# Reshaping a nanobody against a DUF1905 protein

A surface that mixes aromatic rings with arginines poses a double chemical problem. The rings offer nonpolar area to bury, but the charged groups beside them need water or a polar partner. The site considered here, on a DUF1905 domain-containing protein from Saccharomonospora, has this mixture in both its strands and its loops.

Target sequence: MITEFDARLWVWDPERRDSWMFATLPEDLAEDIRALAGPRRGFGSSRVRVGIGATRWSTSVFPDRTRGYLLPVKRAVRRAEGLRPGDVATVSLELLEL

Starting nanobody: QVQLVESGGGSVQAGGSLRLSCAASGSISSIDDMGWYRQAPGKQRELVAAIYSLGFPNYADFVKGRFTISRDNAKNTVYLQMNSLKPEDTAVYYCKAARIGRRNPGLIYDYWGQGTQVTVSS

A model of the two together, with the target as the first chain:
């Protein structure tokens, strides 16, 4: 199942030039991912297929205690799609754990 | 197969510091996430900190900036710098590594260390 959502992009530590950019997943999607992780295996990461603009890639989403689930946006994707902190991106996301 | 070896535990006075290390060996190119759990006598094992494959950390609320997790992907080693230790931090600390299945990402393989004792006295 592929989910689409809009997310504002943000940077973990704006004082570091190598800091990661993230999109925060909607709360209802984060709850669905946590339910699939039910038994406490791993650290709660889930593999996903992601799309922003014309770019498609595979990565993992990670749990965060205050934000729910975070999607990292790789530097190559940032460059290819011209993404900057504060931009709103339309994200397509498919969980690969079927 | 992955084997995890913890080191750096011990006894320290309240306010002191310890640095835990956990080295993974074996088929180590496949490790995705690493972290630390702890278990005090009579309590359930609880997450202390995780560090994901991309280097992003996640901390339990009780850490409150006192601990810092880091990893060296070249050595497949995870570290936990523990500062401002309190008696309630006394526990066995377990290293954990997780691998996500390459052909089946719904399969997650957990590997646990043997644990290392941390004792914080008043």
């Amino acid at each position: 199942m592929i989910t689409e959502f809009d997310a504002r992009l943000w940077v973990w530590d704006p004082e570091r030039r190598d800091s990661w950019m993230f999109a925060t997943l909607p709360e209802d999607l984060a709850e669905d991912i946590r339910a699939l992780a039910g038994p406490r295996r791993g650290f709660g990461s889930s593999r996903v297929r992601v799309g922003i603009g014309a770019t498609r890639w595979s990565t993992s989403v990670f749990p965060d205690r205050t934000r729910g689930y975070l999607l990292p946006v790789k530097r190559a994707v940032r460059r290819a799609e011209g993404l900057r902190p504060g931009d709103v991106a339309t994200v397509s996301l498919e969980l690969l754990e079927l | 197969q992955v084997q995890l070896v913890e080191s750096g535990g011990g006894s320290v006075q309240a306010g002191g510091s310890l640095r835990l290390s956990c080295a993974a060996s074996g088929s180590i190119s496949s490790i995705d996430d690493m972290g630390w759990y702890r278990q005090a006598p009579g309590k359930q094992r609880e997450l202390v900190a995780a560090i994901y494959s991309l280097g992003f950390p996640n901390y339990a609320d009780f850490v409150k900036g006192r601990f810092t997790i880091s990893r060296d992907n070249a050595k497949n080693t995870v570290y936990l710098q523990m500062n401002s230790l309190k008696p309630e931090d006394t526990a066995v600390y377990y290293c954990k590594a997780a691998r996500i299945g390459r052909r089946n990402p719904g399969l997650i393989y957990d590997y646990w260390g043997q644990g290392t004792q941390v004792t914080v006295s008043s």

All structures and outcomes were computed rather than measured, with each effect judged by comparing predicted interfaces. Every round made substitutions in the incumbent, the best nanobody so far. Numbering is sequential along each chain, not by an antibody scheme.

## Round 1: Thr98 and Pro108

Threonine in place of Ala98 and proline in place of Ile108, both in CDR3, decreased predicted affinity. Thr98 kept alanine's contact with target Phe43 and added Gly42, but Pro108 gave up isoleucine's hold on target Arg41. Binder Leu54 and Pro105 also lost contacts, so the lost packing probably outweighed the addition.

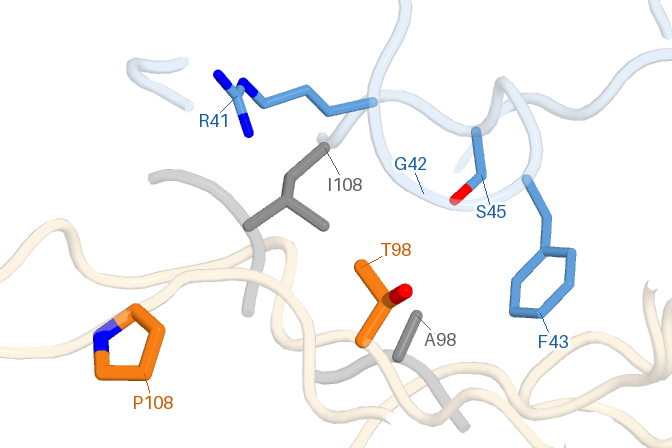
Thr98 and Pro108 are shown near target Arg41, Gly42 and Phe43, with old side chains gray, new ones orange and target residues blue. These views use one predicted model apiece and draw its polar contacts as dashes; the description keeps to bonds found in a majority of the models.

## Round 2: Ser33 and Trp56

Serine in place of Asp33 and tryptophan in place of Phe56 brought a large predicted loss. In CDR1, Asp33 had touched target Phe43 and hydrogen-bonded to Ser45; in CDR2, Phe56 had rested against target Trp12 and Phe22. The variant could not be placed reliably, leaving the cause unresolved.

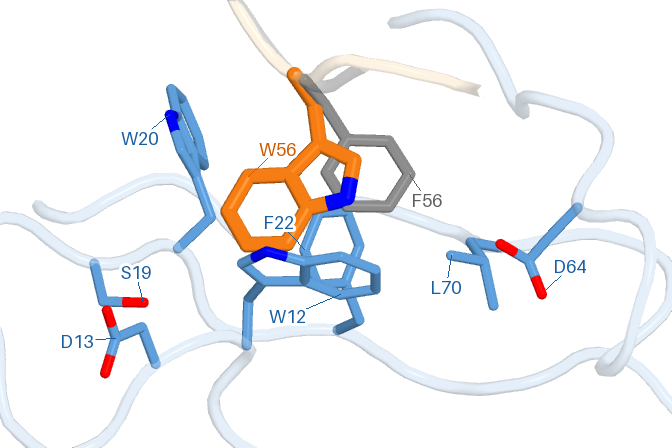
Trp56 is overlaid on the earlier pose near target Trp12, Trp20 and Phe22.

## Round 3: His54 and Asp58

With histidine in place of Leu54 and aspartate in place of Asn58, both in CDR2, predicted affinity was essentially unchanged. His54 preserved leucine's packing against target Trp20, Phe62 and Pro72 and added a hydrogen bond to Thr59. Asp58 turned a marginal contact with target Arg65 into a salt bridge. However, binder Arg102 came near target Arg47, and their repulsion may have offset these additions. The incumbent stayed.

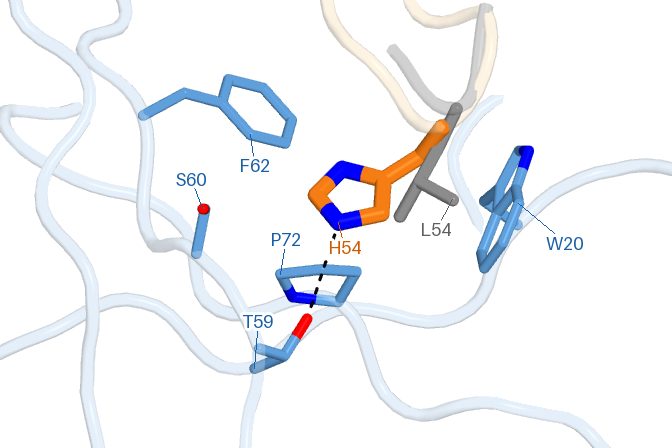
His54 appears among target Trp20, Thr59, Phe62 and Pro72.

## Round 4: Ser33 and Leu110

Serine in place of Asp33, paired with leucine in place of Asp110, was expected to reduce affinity sharply. Asp110, in CDR3, had lain against target Arg41 and hydrogen-bonded to the Gly42 backbone, a bond that leucine's side chain cannot make. No dependable pose emerged. Removing two carboxylates beside an arginine-bearing loop may have been costly.

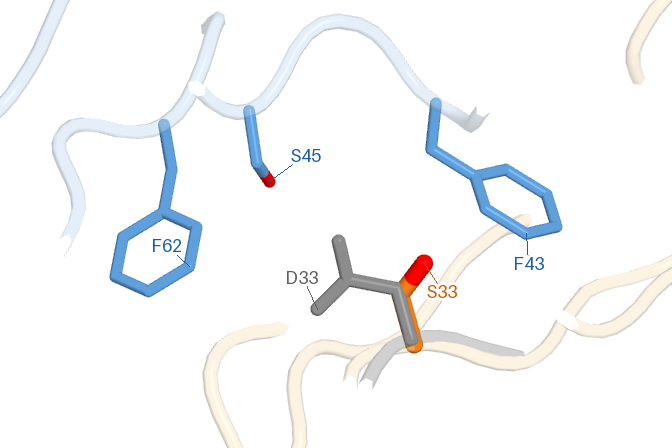
Ser33 is superimposed on the earlier pose beside target Phe43, Ser45 and Phe62.

## Round 5: Arg54 and Gly110

Predicted affinity fell steeply with arginine in place of Leu54 and glycine in place of Asp110. The new geometry was uncertain. Arginine would have brought charge into the target's aromatic patch, while glycine removed the side chain that met target Arg41 and Gly42. Either could have been responsible.

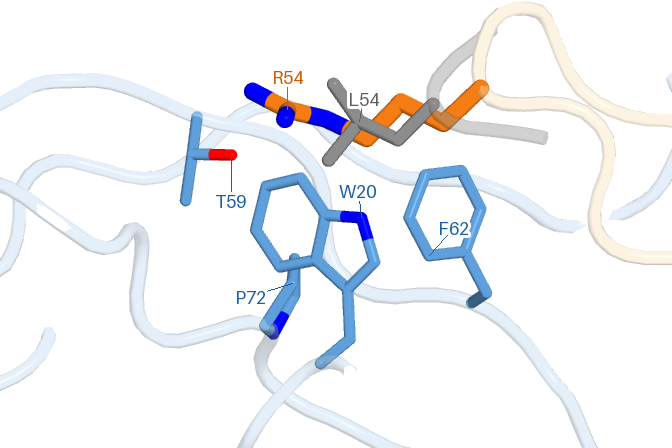
Arg54 is drawn with target Trp20, Phe62 and Pro72.

## Round 6: Asp100 and Val105

Aspartate in place of Ile100 and valine in place of Pro105 produced a predicted loss. Both original CDR3 residues had leaned on target Arg47, and Pro105 also reached target Leu96. Asp100 only grazed that arginine, and Val105 found no consistent partner. Offering an opposite charge apparently did not compensate for the packing.

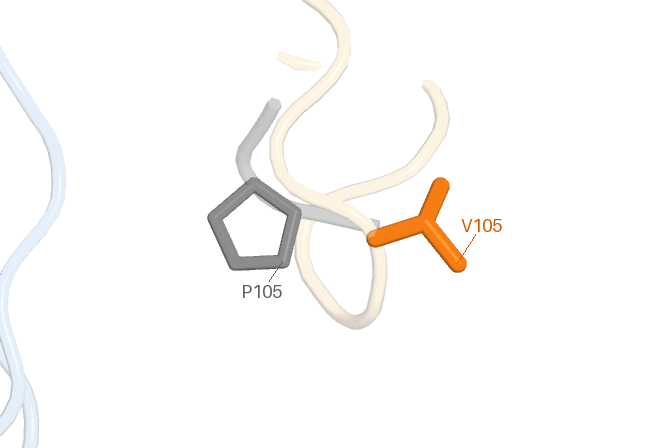
Val105 is shown with the old binder laid onto the new pose and no target residue near enough to draw.

## Round 7: Phe35 and Lys54

Phenylalanine in place of Gly35 and lysine in place of Leu54 greatly decreased predicted affinity. Gly35, in CDR1, had just brushed target Phe43, perhaps leaving little room for a ring, and lysine put a charge where leucine had met aromatics. Without a trustworthy pose, both explanations remained tentative.

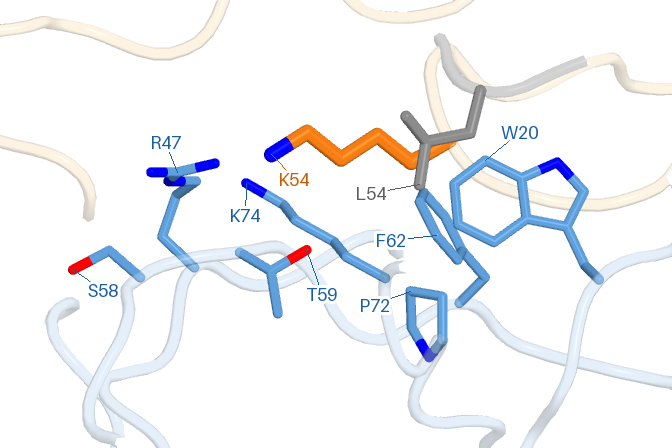
Lys54 is overlaid on the earlier pose near target Trp20, Phe62, Pro72 and Lys74.

## Round 8: Asn52 and Glu59

Asparagine in place of Tyr52 and glutamate in place of Tyr59, both in CDR2, gave a large predicted loss. Tyr52 had bridged target Phe43, Phe62 and Pro63, whereas Tyr59 hardly reached target Arg65. That made the missing ring at 52 the likelier cause, although the variant's placement was unresolved.

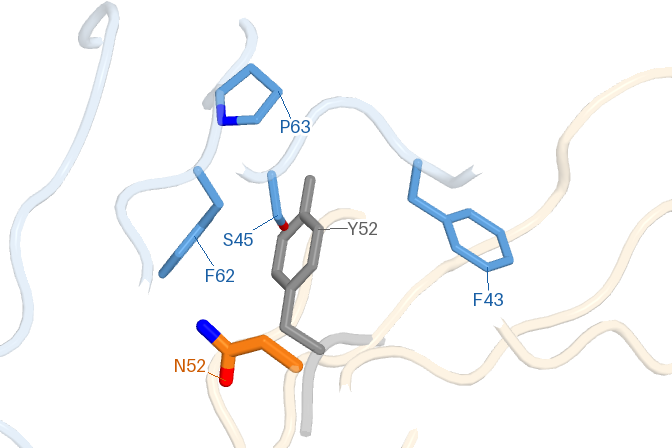
Asn52 appears with target Phe43, Phe62 and Pro63.

## Round 9: Glu33 and Val52

Glutamate in place of Asp33 and valine in place of Tyr52 were expected to reduce affinity greatly. No reliable complex was obtained. Glutamate's extra length may have disturbed the bond to target Ser45, and valine was probably too short to span target Phe43 and Phe62.

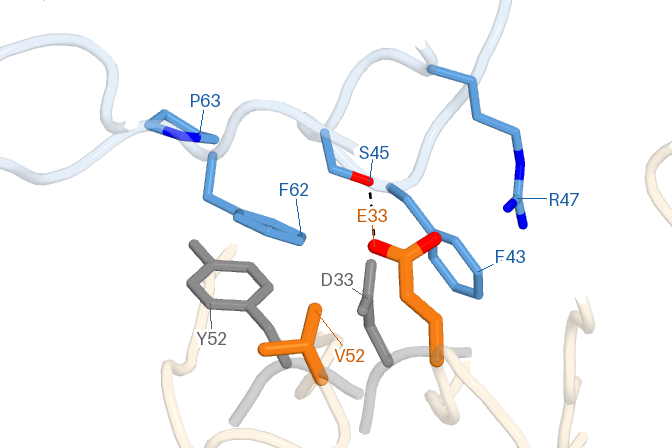
Val52 and Glu33 are shown with target Phe43, Ser45, Arg47 and Phe62.

## Round 10: Pro52 and Glu110

With proline in place of Tyr52 and glutamate in place of Asp110, predicted affinity dropped sharply. The pair removed the bridging ring and lengthened the side chain bonded to target Gly42. The pose was too uncertain to separate these effects, and the starting nanobody remained the incumbent.

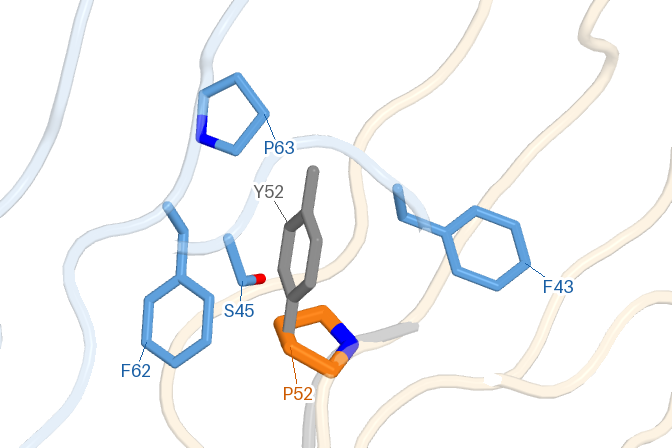
Pro52 is laid onto the earlier pose beside target Phe43, Phe62 and Pro63.

## Round 11: Asn56 and Asp98

Asparagine in place of Phe56 and aspartate in place of Ala98 increased predicted affinity, and both were carried forward. Asp98 still touched target Phe43 and now hydrogen-bonded to its backbone, which alanine's methyl group could not do. Asn56 largely surrendered the packing against target Trp12 and Phe22.

Elsewhere, binder Lys96 and Asp110 lost their bonds to target Gly42, while binder Tyr37 gained one. Binder Leu54 reached target Phe22, and binder Asn58 bonded to the target's Arg65 backbone. Asp98 was a plausible source of the gain, but was never tested alone.

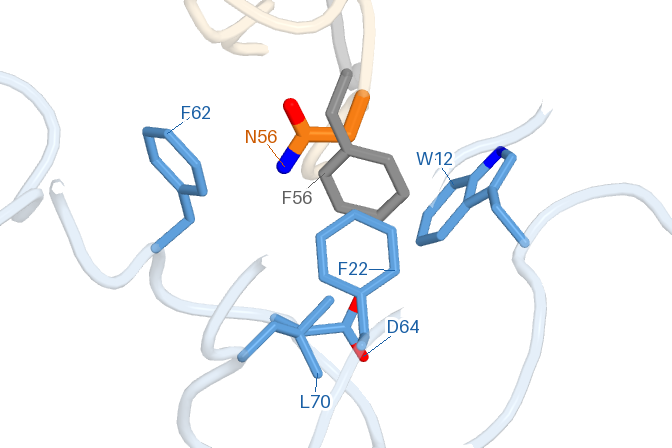
Asn56 is drawn with target Trp12, Phe22 and Phe62.

## Round 12: Trp106 and Tyr108

Tryptophan in place of Gly106 and tyrosine in place of Ile108 lowered predicted affinity. Both CDR3 residues had engaged target Arg41, Gly106 through a backbone hydrogen bond. Trp106 instead met target Glu97, and Tyr108 spread over target Arg40, Arg41 and Gly42. The broader contact may not have repaid the loss of glycine's bond and flexibility.

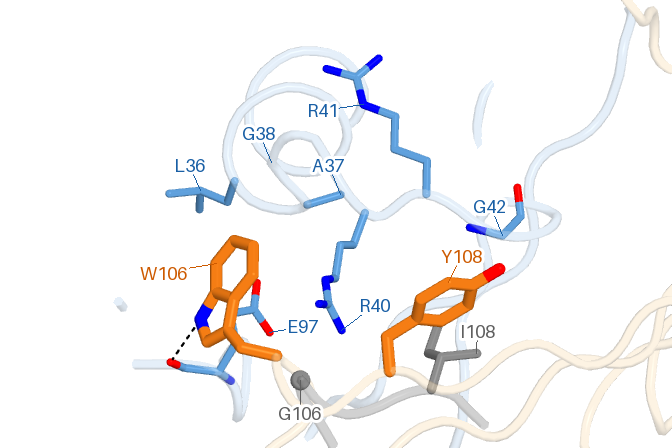
Trp106 and Tyr108 appear with target Arg40, Arg41, Gly42 and Glu97.

## Round 13: Phe52 and Leu108

Phenylalanine in place of Tyr52 and leucine in place of Ile108 led to a large predicted loss. In the incumbent, Tyr52 hydrogen-bonded to the target's Phe43 backbone, and Ile108 rested on target Arg41. The missing hydroxyl or the altered branching could have mattered, but no credible pose was available to distinguish them.

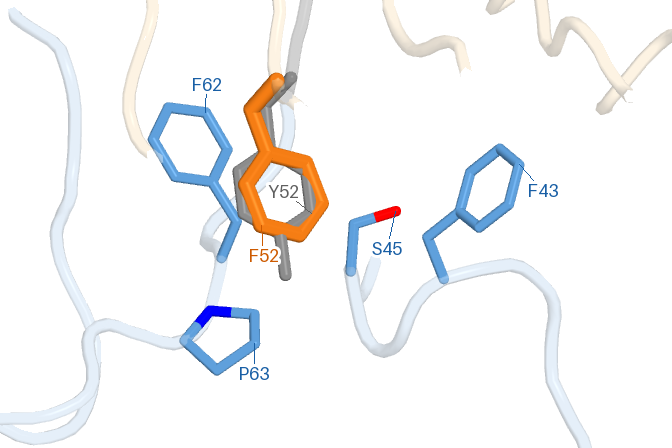
Phe52 is shown with target Phe43, Ser45, Phe62 and Pro63.

## Round 14: Tyr56 and Leu59

Tyrosine in place of Asn56 and leucine in place of Tyr59 were expected to enhance affinity, and both joined the incumbent. Where asparagine had made only glancing contact, Tyr56 nestled against target Trp12, Phe22, Phe62, Asp64 and Leu70, hydrogen-bonding to Asp64 and Arg67. Leu59, like its predecessor, scarcely met target Arg65. A ring with a polar tip probably suited this patch and its charged rim, outweighing hydrogen bonds lost by binder Tyr37 and Asn58.

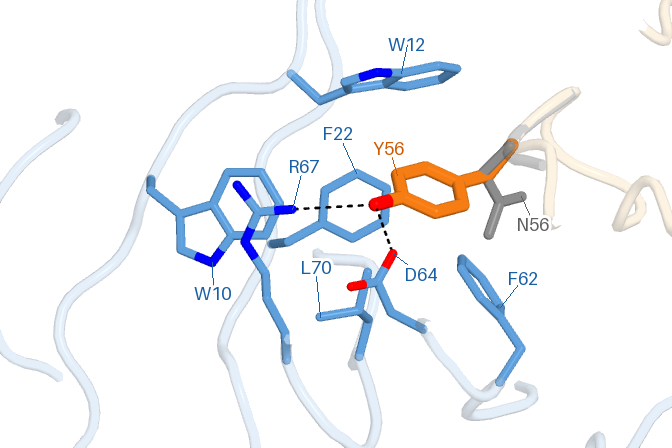
Tyr56 appears among target Trp12, Phe22, Asp64, Arg67 and Leu70.

## Round 15: Phe54 and Val100

Phenylalanine in place of Leu54 and valine in place of Ile100 yielded a predicted gain, and both were kept. Phe54 retained target Trp20, Phe22 and Phe62 but released Pro72; Val100 retained target Arg47 but released Ser45. Binder Tyr52 moved its hydrogen bond from the backbone of target Phe43 to that of Pro63. Binder Asn58 regained its bond to target Arg65, while binder Asp33 lost its bond to target Ser45. Ring-against-ring packing may have helped, though the contacts alone did not explain the gain.

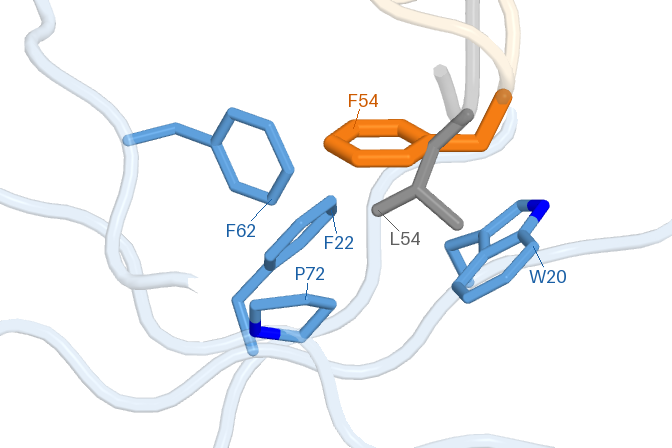
Phe54 is drawn with target Trp20, Phe22, Phe62 and Pro72.

## Round 16: Phe35 and Leu56

Phenylalanine in place of Gly35 and leucine in place of Tyr56 sharply decreased predicted affinity, so neither was kept. The nanobody shifted: Phe35 met target Gly42, and binder Asp33 and Tyr37 left target Phe43. Leu56 touched target Phe62, without tyrosine's contacts to Trp12, Asp64 and Leu70. Bulk at 35 may have forced the shift, and a new salt bridge from binder Asp32 to target Arg47 apparently could not compensate.

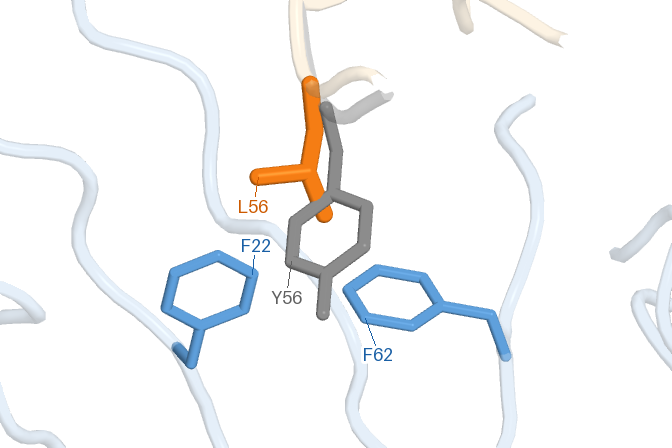
Leu56 is shown near target Phe22 and Phe62, with the old binder laid onto the new pose.

## The final design

The best design came from round 15 and had far higher predicted affinity than the start, with a confidently modelled interface. It carried Phe54, Tyr56, Leu59, Asp98 and Val100.

Final nanobody: QVQLVESGGGSVQAGGSLRLSCAASGSISSIDDMGWYRQAPGKQRELVAAIYSFGYPNLADFVKGRFTISRDNAKNTVYLQMNSLKPEDTAVYYCKADRVGRRNPGLIYDYWGQGTQVTVSS

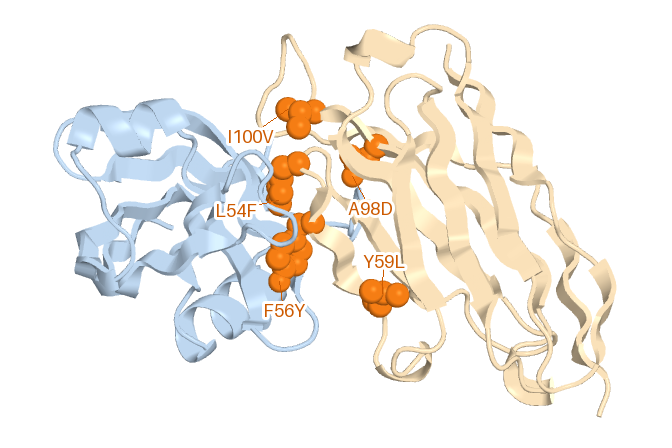
The whole final complex has the target in pale blue and the binder in pale orange, with side chains that differ from the start as orange spheres.

## What this target wants from a binder

The predictions favored enclosing target Phe43 with binder Asp33, Tyr37, Leu47, Ala50, Lys96 and Asp98, while Lys96 and Asp110 hydrogen-bonded to the target's Gly42 backbone. Nonpolar side chains at binder positions 100 and 108 suited target Arg47 and Arg41.

Across the strands, they favored aromatic CDR2 residues: Tyr52 against target Phe62 and Pro63, Phe54 against target Trp20, Phe22 and Phe62, and Tyr56 against target Trp12 with a hydrogen bond to Asp64.

They disfavored variants that added bulk at binder position 35 or 106, put a positive charge at 54, or replaced Asp33, Tyr52, Ile108 or Asp110. Because the substitutions came in pairs, each of these single-position preferences remains an inference.